Fitting a nanobody to a patchwork of greasy and charged helices

The helices at this site on a Bacillota HTH iclR-type domain-containing protein mix greasy side chains with acids and bases. A nanobody has to cover the greasy ones without cutting the charged ones off from water and leaving them unpaired. All structures and binding effects here are computed, and none is measured.

The target sequence: MKLTPAKLRYLLTIAALEKTGDGIRCIDIAVQLGVSRASACRMLSAFAGEGILSQEPDRTVRLTEAGRRMAQGYEDRFGQLYPFFHETLELSPYDARECAMALCASLSQGSMTALCESLDMKAGLPGC

The starting nanobody: QVQLQESGGGSVQAGGSLRLSCVASGSISNFFSMDWYRQAPGKQRELVAGITFLEIILYGDFVKGRFTISRDNAKNTVYLQMDSLKPEDTAVYYCAAEPFPGRSRRAPYWGHGTQVTVSS

Co-folded model of the target and the binder:
């Protein structure tokens, strides 16, 4: 299933917050993304319904194994695209991040694989 | 390949402040995160603070609002402002650059560390 750019931002924010080892609540996500607590709760509930998150008894969430693999896949895509936009095309860090995020959300796996192989052959960027 | 150099460590009395700096030899905006870790003798290295490529800031539980991470991408420098220091904060502090995960994912790049000593 492809994610919208908005859903992708949620997924990657959840993955980043897991680095602390603390349980993740709707308010933690809302603060990070600058959205309402209600919007964050709706998105976390949708992710839980899709098997991306598991809900804990204390109203926190954690990535499932499938959710973690998904997040890692998108993080890999971003890492392959961002240097191209920032270094090769010389876009600002802000613009390079926005371009890489948009493509991460939109590209099929097949298209991403083809792009990654092309970038590896031309520029020596981080590989697939 | 990036090289990281920490500075700003030293000795301070409890309640004091220090500001650590980490200068990178290349662009810090190309990493998944830039982090500060610490390691006291006989203990495992632990996350103090991190700032991710999405500009999400993380702190270890023990920080409790006393430390602030920031970065200056133009100078390829990450800072750790440490206030209200306690003897328990005594450790070697390391800067780390974490690459994006994947098949070509490399281990984090580490600096040499800077000693912070807090006396009571």
């Amino acid at each position: 299933m492809k994610l919208t750019p908005a859903k992708l931002r949620y997924l990657l924010t959840i993955a980043a917050l897991e680095k602390t080892g603390d349980g993740i609540r709707c308010i933690d996500i809302a603060v990070q993304l600058g959205v309402s607590r209600a919007s964050a709760c709706r998105m976390l509930s949708a992710f839980a319904g899709e098997g991306i998150l598991s809900q804990e008894p204390d109203r926190t969430v954690r990535l499932t194994e499938a959710g973690r693999r998904m997040a890692q896949g998108y993080e890999d895509r971003f890492g392959q695209l961002y240097p191209f936009f920032h270094e090769t095309l010389e876009l600002s860090p802000y613009d390079a991040r926005e371009c890489a995020m948009a493509l991460c959300a939109s590209l099929s796996q097949g298209s991403m694989t083809a792009l990654c192989e092309s970038l590896d052959m031309k520029a020596g960027l981080p590989g697939c | 390949q990036v090289q990281l150099q920490e500075s700003g460590g030293g000795s301070v009395q409890a309640g004091g402040s220090l500001r650590l700096s980490c200068v990178a030899s290349g662009s810090i905006s190309n990493f998944f995160s830039m982090d500060w870790y610490r390691q006291a003798p006989g203990k495992q290295r632990e996350l103090v603070a991190g700032i991710t490529f999405l500009e999400i800031i993380l702190y270890g539980d023990f920080v409790k609002g006393r430390f602030t991470i920031s970065r200056d991408n133009a100078k390829n420098t990450v800072y750790l402002q440490m206030d209200s220091l306690k003897p328990e904060d005594t450790a070697v502090y390391y800067c780390a650059a974490e690459p994006f995960p994947g098949r070509s994912r490399r281990a984090p790049y580490w600096g040499h560390g800077t000693q912070v000593t807090v006396s009571s």

Numbering runs sequentially along each chain, not by an antibody scheme. Each step alters the parent, meaning the best design so far, and every swap is in the binder.

Does Ile56Val weaken or strengthen the predicted association? It does neither. The smaller CDR2 side chain still rests against the target's Thr13, Ala16 and Gln32, and adds Leu17. One carbon seems dispensable here, and the parent stays.

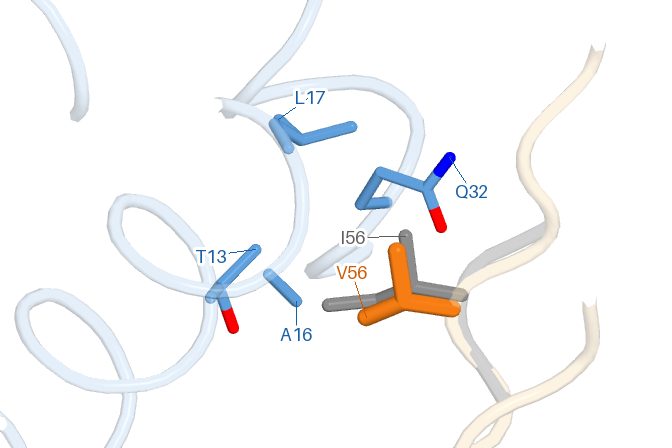
Ile56Val beside target Thr13, Ala16, Leu17 and Gln32, with the old side chain gray, the new one orange and target residues blue. Each close-up shows one of several predicted models, with close polar atoms joined by dashes; the description keeps to bonds found in a majority of the models.

If we introduce Ile57Phe, does modelled binding go down? No, it goes up. In CDR2, isoleucine only grazes the target's Gln32, while the phenylalanine variant makes a backbone hydrogen bond to it. The binder's Asp61 also engages target Asp22, and its Ser29 meets target Pro93, so the ring may help seat the whole nanobody. This becomes the parent.

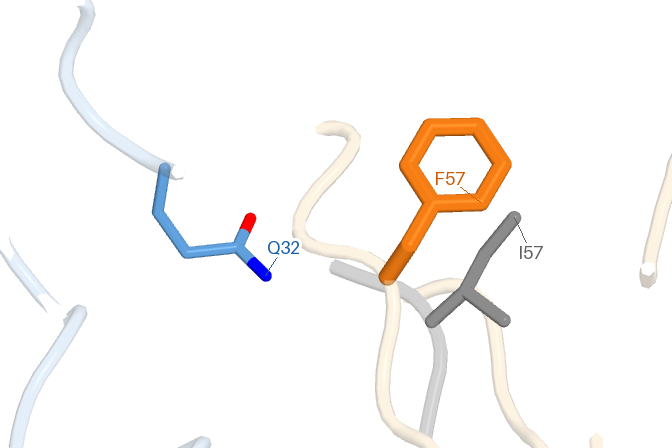
Ile57Phe near target Gln32.

Does Leu54Phe/Glu98His/Arg103Tyr make the binder less effective? Yes, far less, by prediction. Phe54 adds target Phe78 to its neighbors, and Tyr103 finds Pro83 and Glu87. But CDR3 gives up its salt bridges from Glu98 to target Lys19 and from Arg103 to target Asp120. Those losses may outweigh the new contacts, though no swap can be blamed individually.

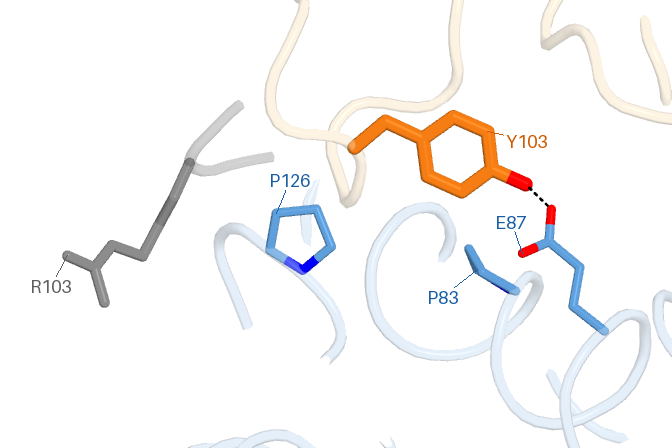
Arg103Tyr with target Pro83, Glu87 and Pro126, the old binder overlaid on the new pose.

What is the computed outcome of Thr52Ile/Ile56Phe/Gly102Asn? A large reduction. In the parent, Ile56 lies on the target's Thr13, Ala16 and Gln32, while Thr52 brushes Ala16 and Gly102 brushes Asp76. Every replacement is bulkier, so crowding is plausible, but the variant cannot be placed reliably enough to tell.

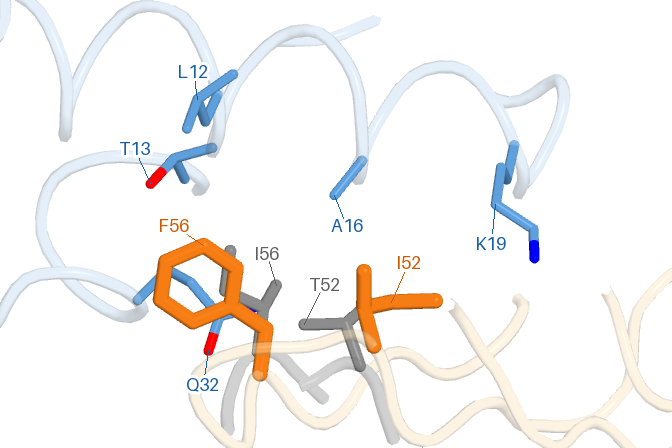
Ile56Phe and Thr52Ile near target Leu12, Thr13, Ala16, Lys19 and Gln32.

Up, down or flat: predicted binding after Phe100Tyr? Flat. Either ring in CDR3 lies against the target's Phe78, Gly79 and Tyr82. The added hydroxyl gains no hydrogen bond, and the parent stands.

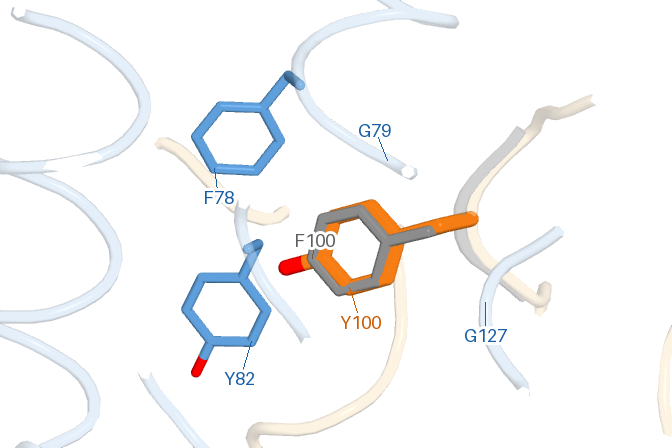
Phe100Tyr with target Phe78, Gly79, Tyr82 and Gly127.

Does Asn30Ser weaken or strengthen the modelled association? It strengthens it. This CDR1 position trades a hydrogen bond to the target's His86 for one to Glu87, and the binder's Ser29 takes over His86. The shorter side chain may let the loop serve both partners. Ser30 joins Phe57 in the parent.

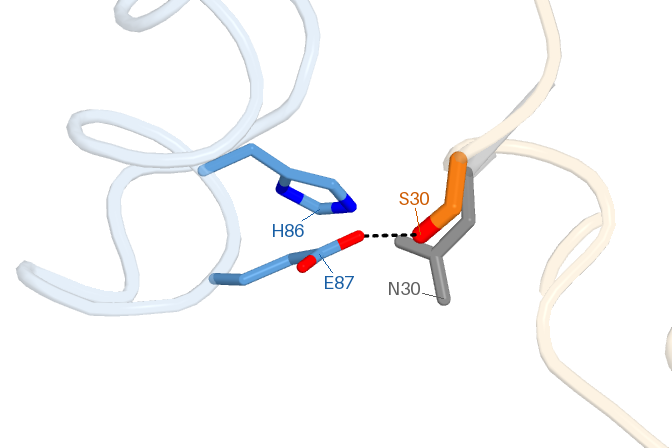
Asn30Ser beside target His86 and Glu87.

If we introduce Phe100Tyr into this parent, does predicted binding go down? Yes, it drops. Tyrosine keeps the target's Gly79 and Tyr82 and also reaches Phe78, so the contacts do not explain the decline. The effect of a swap can evidently depend on its background.

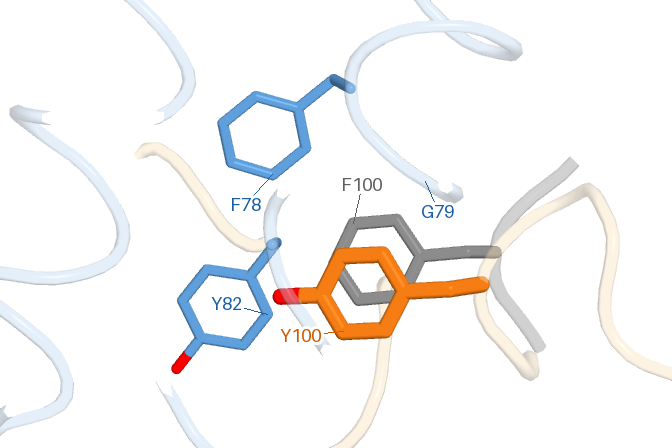
Phe100Tyr against target Phe78, Gly79 and Tyr82.

Does Glu98Gln make the binder less effective? Yes, in the prediction. Glutamate forms a salt bridge with the target's Lys19, whereas glutamine, similar in size but neutral, holds no lasting contact. Histidine also lost this bridge, which suggests that the charge is what counts.

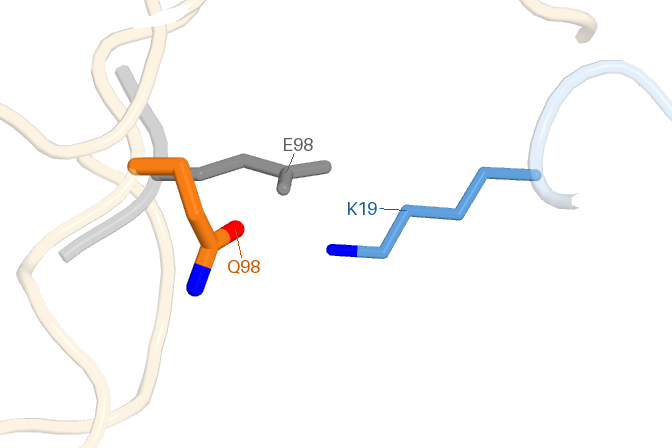
Glu98Gln near target Lys19.

What is the expected outcome of Glu55Tyr? A steep reduction. The CDR2 glutamate pairs with the target's Arg97, and tyrosine merely leans against it. Aromatic rings can partner arginine well, but here a ring seems a poor substitute for an opposite charge.

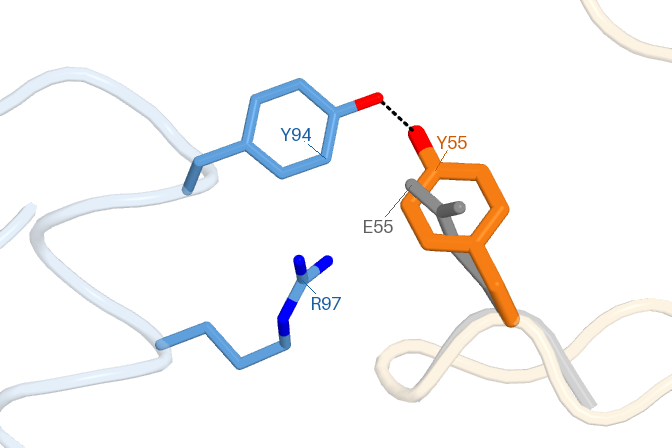
Glu55Tyr with target Tyr94 and Arg97.

Up, down or flat: modelled binding after Phe57Ala? Far down. The parent bonds to the target's Gln32 through this residue's backbone, but the alanine variant has no trustworthy placement to compare. The ring may be supporting CDR2 in a way that a methyl group cannot.

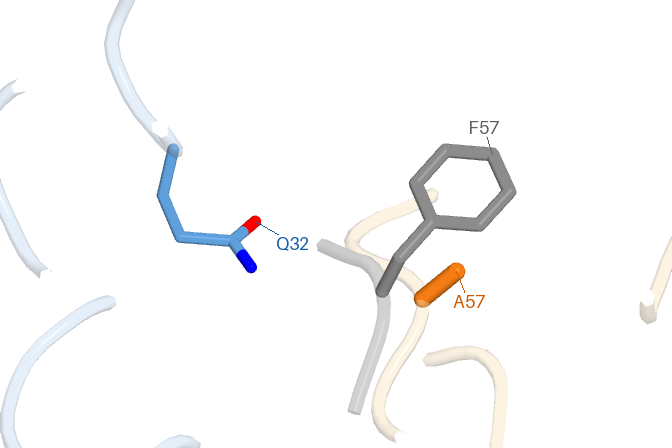
Phe57Ala near target Gln32.

Does Leu58Gly/Pro101Glu/Gly102Thr weaken or strengthen the predicted association? It weakens it greatly. In the parent, Leu58 covers the target's Ala16, Leu17, Lys19 and Thr20, Pro101 rests on Glu75, and the Gly102 backbone bonds to Asp76. Stripping away a greasy side chain and putting an acid beside acids could both hurt, but the variant's position is too uncertain to confirm either.

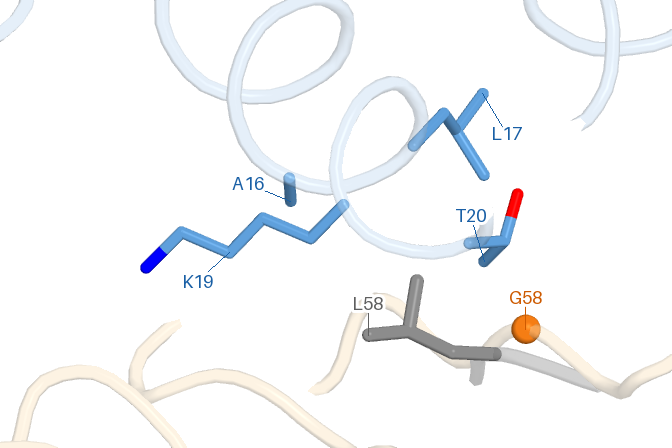
Leu58Gly with target Ala16, Leu17, Lys19 and Thr20.

If we introduce Leu54Gln, does computed binding go down? Yes, sharply. Leucine in CDR2 nestles against the target's Leu12 and Met101. Glutamine leaves them for Arg97, and the neighboring Glu55 loses its salt bridge to that arginine. A polar amide probably suits this greasy patch badly.

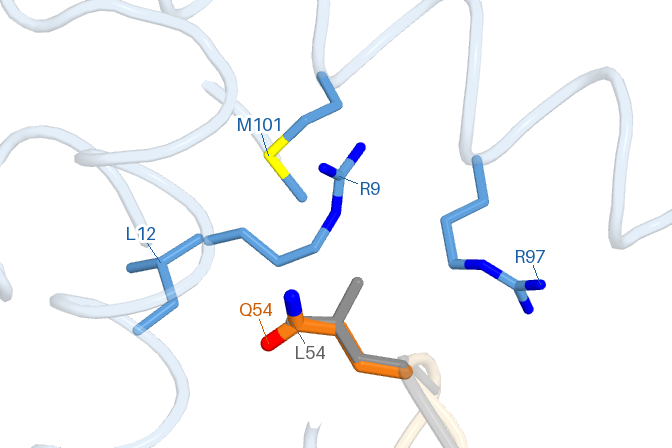
Leu54Gln among target Arg9, Leu12, Arg97 and Met101.

Does Phe57Ile make the binder less effective? Yes, much less, according to the prediction. Restoring the original residue keeps the backbone hydrogen bond to the target's Gln32, so that bond cannot explain the advantage of phenylalanine. Further off, the binder's Asp61 and Arg103 lose hydrogen bonds to target Asp22 and Pro126, respectively.

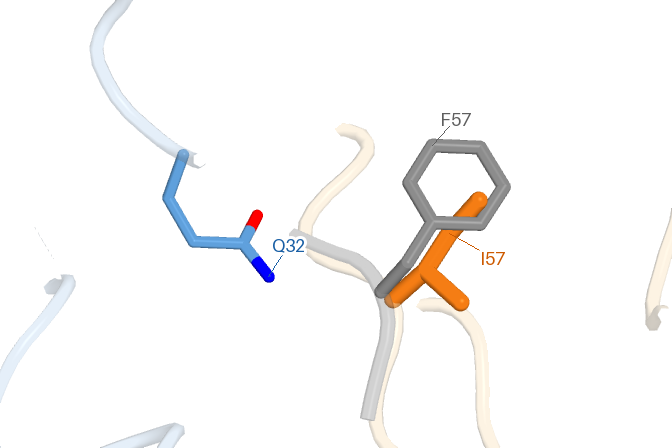
Phe57Ile beside target Gln32.

What is the predicted outcome of Phe32Tyr/Phe100Leu/Arg105Ile? No meaningful shift. Tyr32 in CDR1 adds a hydrogen bond to the target's Glu75, Leu100 spans Phe78, Gly79, Tyr82 and Pro83, and neither residue at 105 holds a steady contact. The binder's Ser30 loses its bond to target Glu87, so gains and losses may cancel. The parent stays.

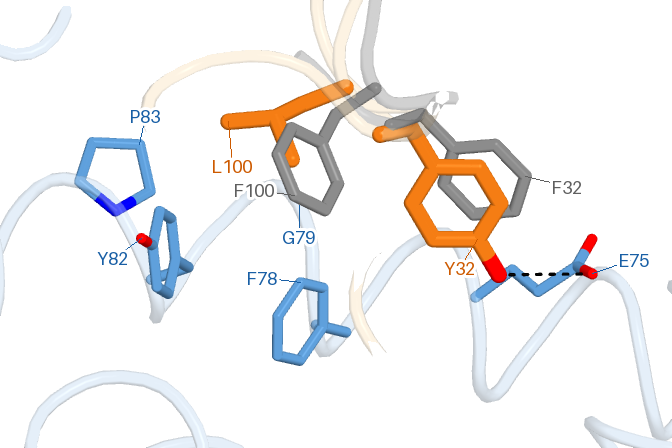
Phe100Leu and Phe32Tyr with target Glu75, Phe78, Gly79, Tyr82 and Pro83.

Up, down or flat: expected binding after Ser29Ile/Phe53Thr/Arg103Leu? Down, by a lot. Ile29 lets go of the target's Tyr82, His86 and Pro93, and Thr53 hardly reaches Phe78 and Arg97, where the ring used to lie. Leu103 leaves target Gly79, Pro126 and Gly127 for Arg68 and Gln72. The whole nanobody shifts, and the blame cannot be divided.

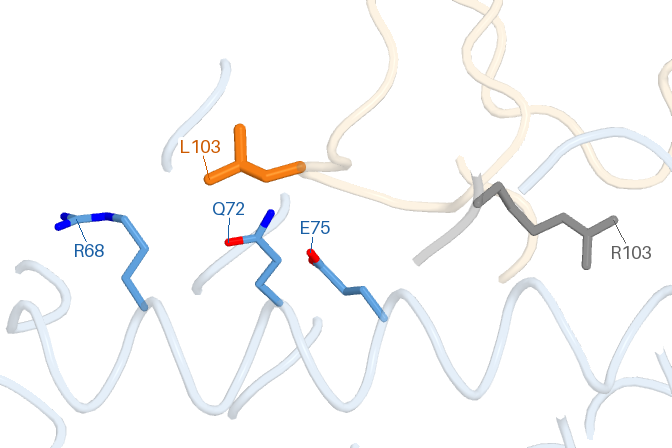
Arg103Leu with target Arg68, Gln72 and Glu75, the old binder overlaid on the new pose.

Does Phe57Met weaken or strengthen the computed association? It weakens it greatly. The backbone bond to the target's Gln32 again survives, while the binder's Asp61 loses hold of target Asp22. Since alanine, isoleucine and methionine all fall short, a rigid ring seems to matter more than greasiness alone.

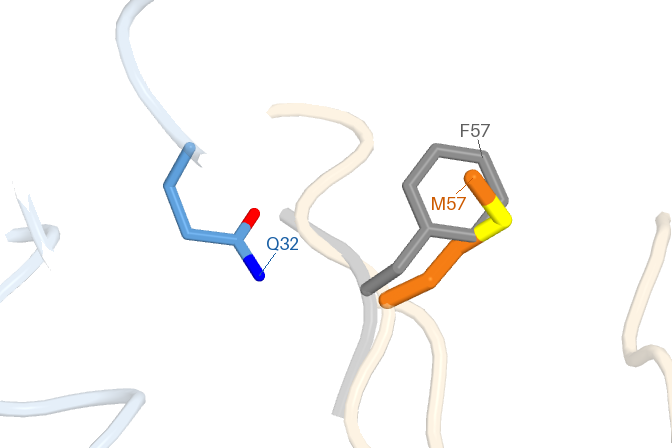
Phe57Met beside target Gln32.

If we introduce Ser29Asp/Ile56Leu/Phe100Tyr, does predicted binding go down? No, it goes up. Asp29 keeps the backbone bond to the target's Tyr82 and the contact with Pro93, but drops His86. Leu56 keeps Thr13 and Gln32 without Ala16, and Tyr100 adds Phe78. The binder's Phe53 takes over target Leu12 from Leu54, and Ser30 loses its bond to target Glu87. These trades do not clearly explain the gain, and tyrosine never helped alone, so the credit belongs to the set. All three swaps are kept.

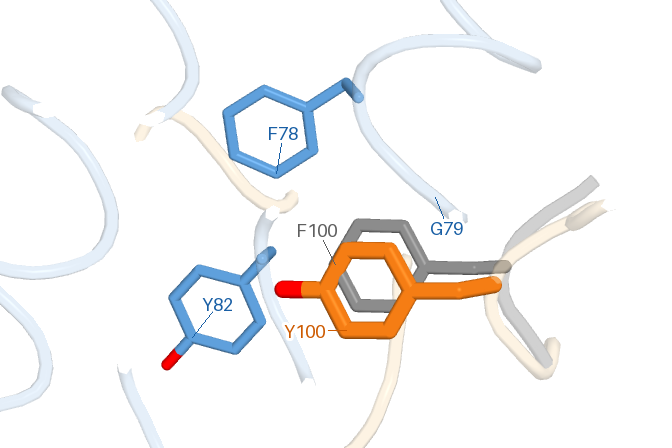
Phe100Tyr with target Phe78, Gly79 and Tyr82.

The best design overall carries Ser29Asp/Asn30Ser/Ile56Leu/Ile57Phe/Phe100Tyr. It is predicted to bind far better than the start, with a confidently modelled interface.

Its sequence: QVQLQESGGGSVQAGGSLRLSCVASGSIDSFFSMDWYRQAPGKQRELVAGITFLELFLYGDFVKGRFTISRDNAKNTVYLQMDSLKPEDTAVYYCAAEPYPGRSRRAPYWGHGTQVTVSS

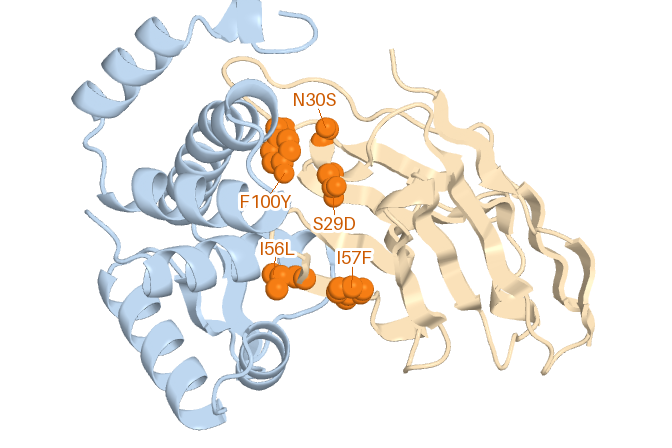
The final complex, with the target pale blue, the binder pale orange and side chains that differ from the start as orange spheres.

The predictions favor a binder whose CDR2 covers the target's greasy surface. That means phenylalanine at 57, leucine at 54 against target Met101, and an aliphatic residue at 56 beside target Thr13 and Gln32. The binder's Phe53 and Leu58 complete the cover, though neither was changed alone. In CDR3, position 100 accepts several large side chains over target Phe78, Gly79 and Tyr82, with results that depend on the other swaps.

Around that core, the predictions favor acids facing the target's bases: Glu55 for Arg97, and Glu98, alongside Asp35, for Lys19. Small polar residues suit binder positions 29 and 30. They argue against removing the charge at 55 or 98, making 54 polar or giving up the ring at 57, and they call for caution over replacing Gly102 or Arg103, which were changed only in combinations that fared badly.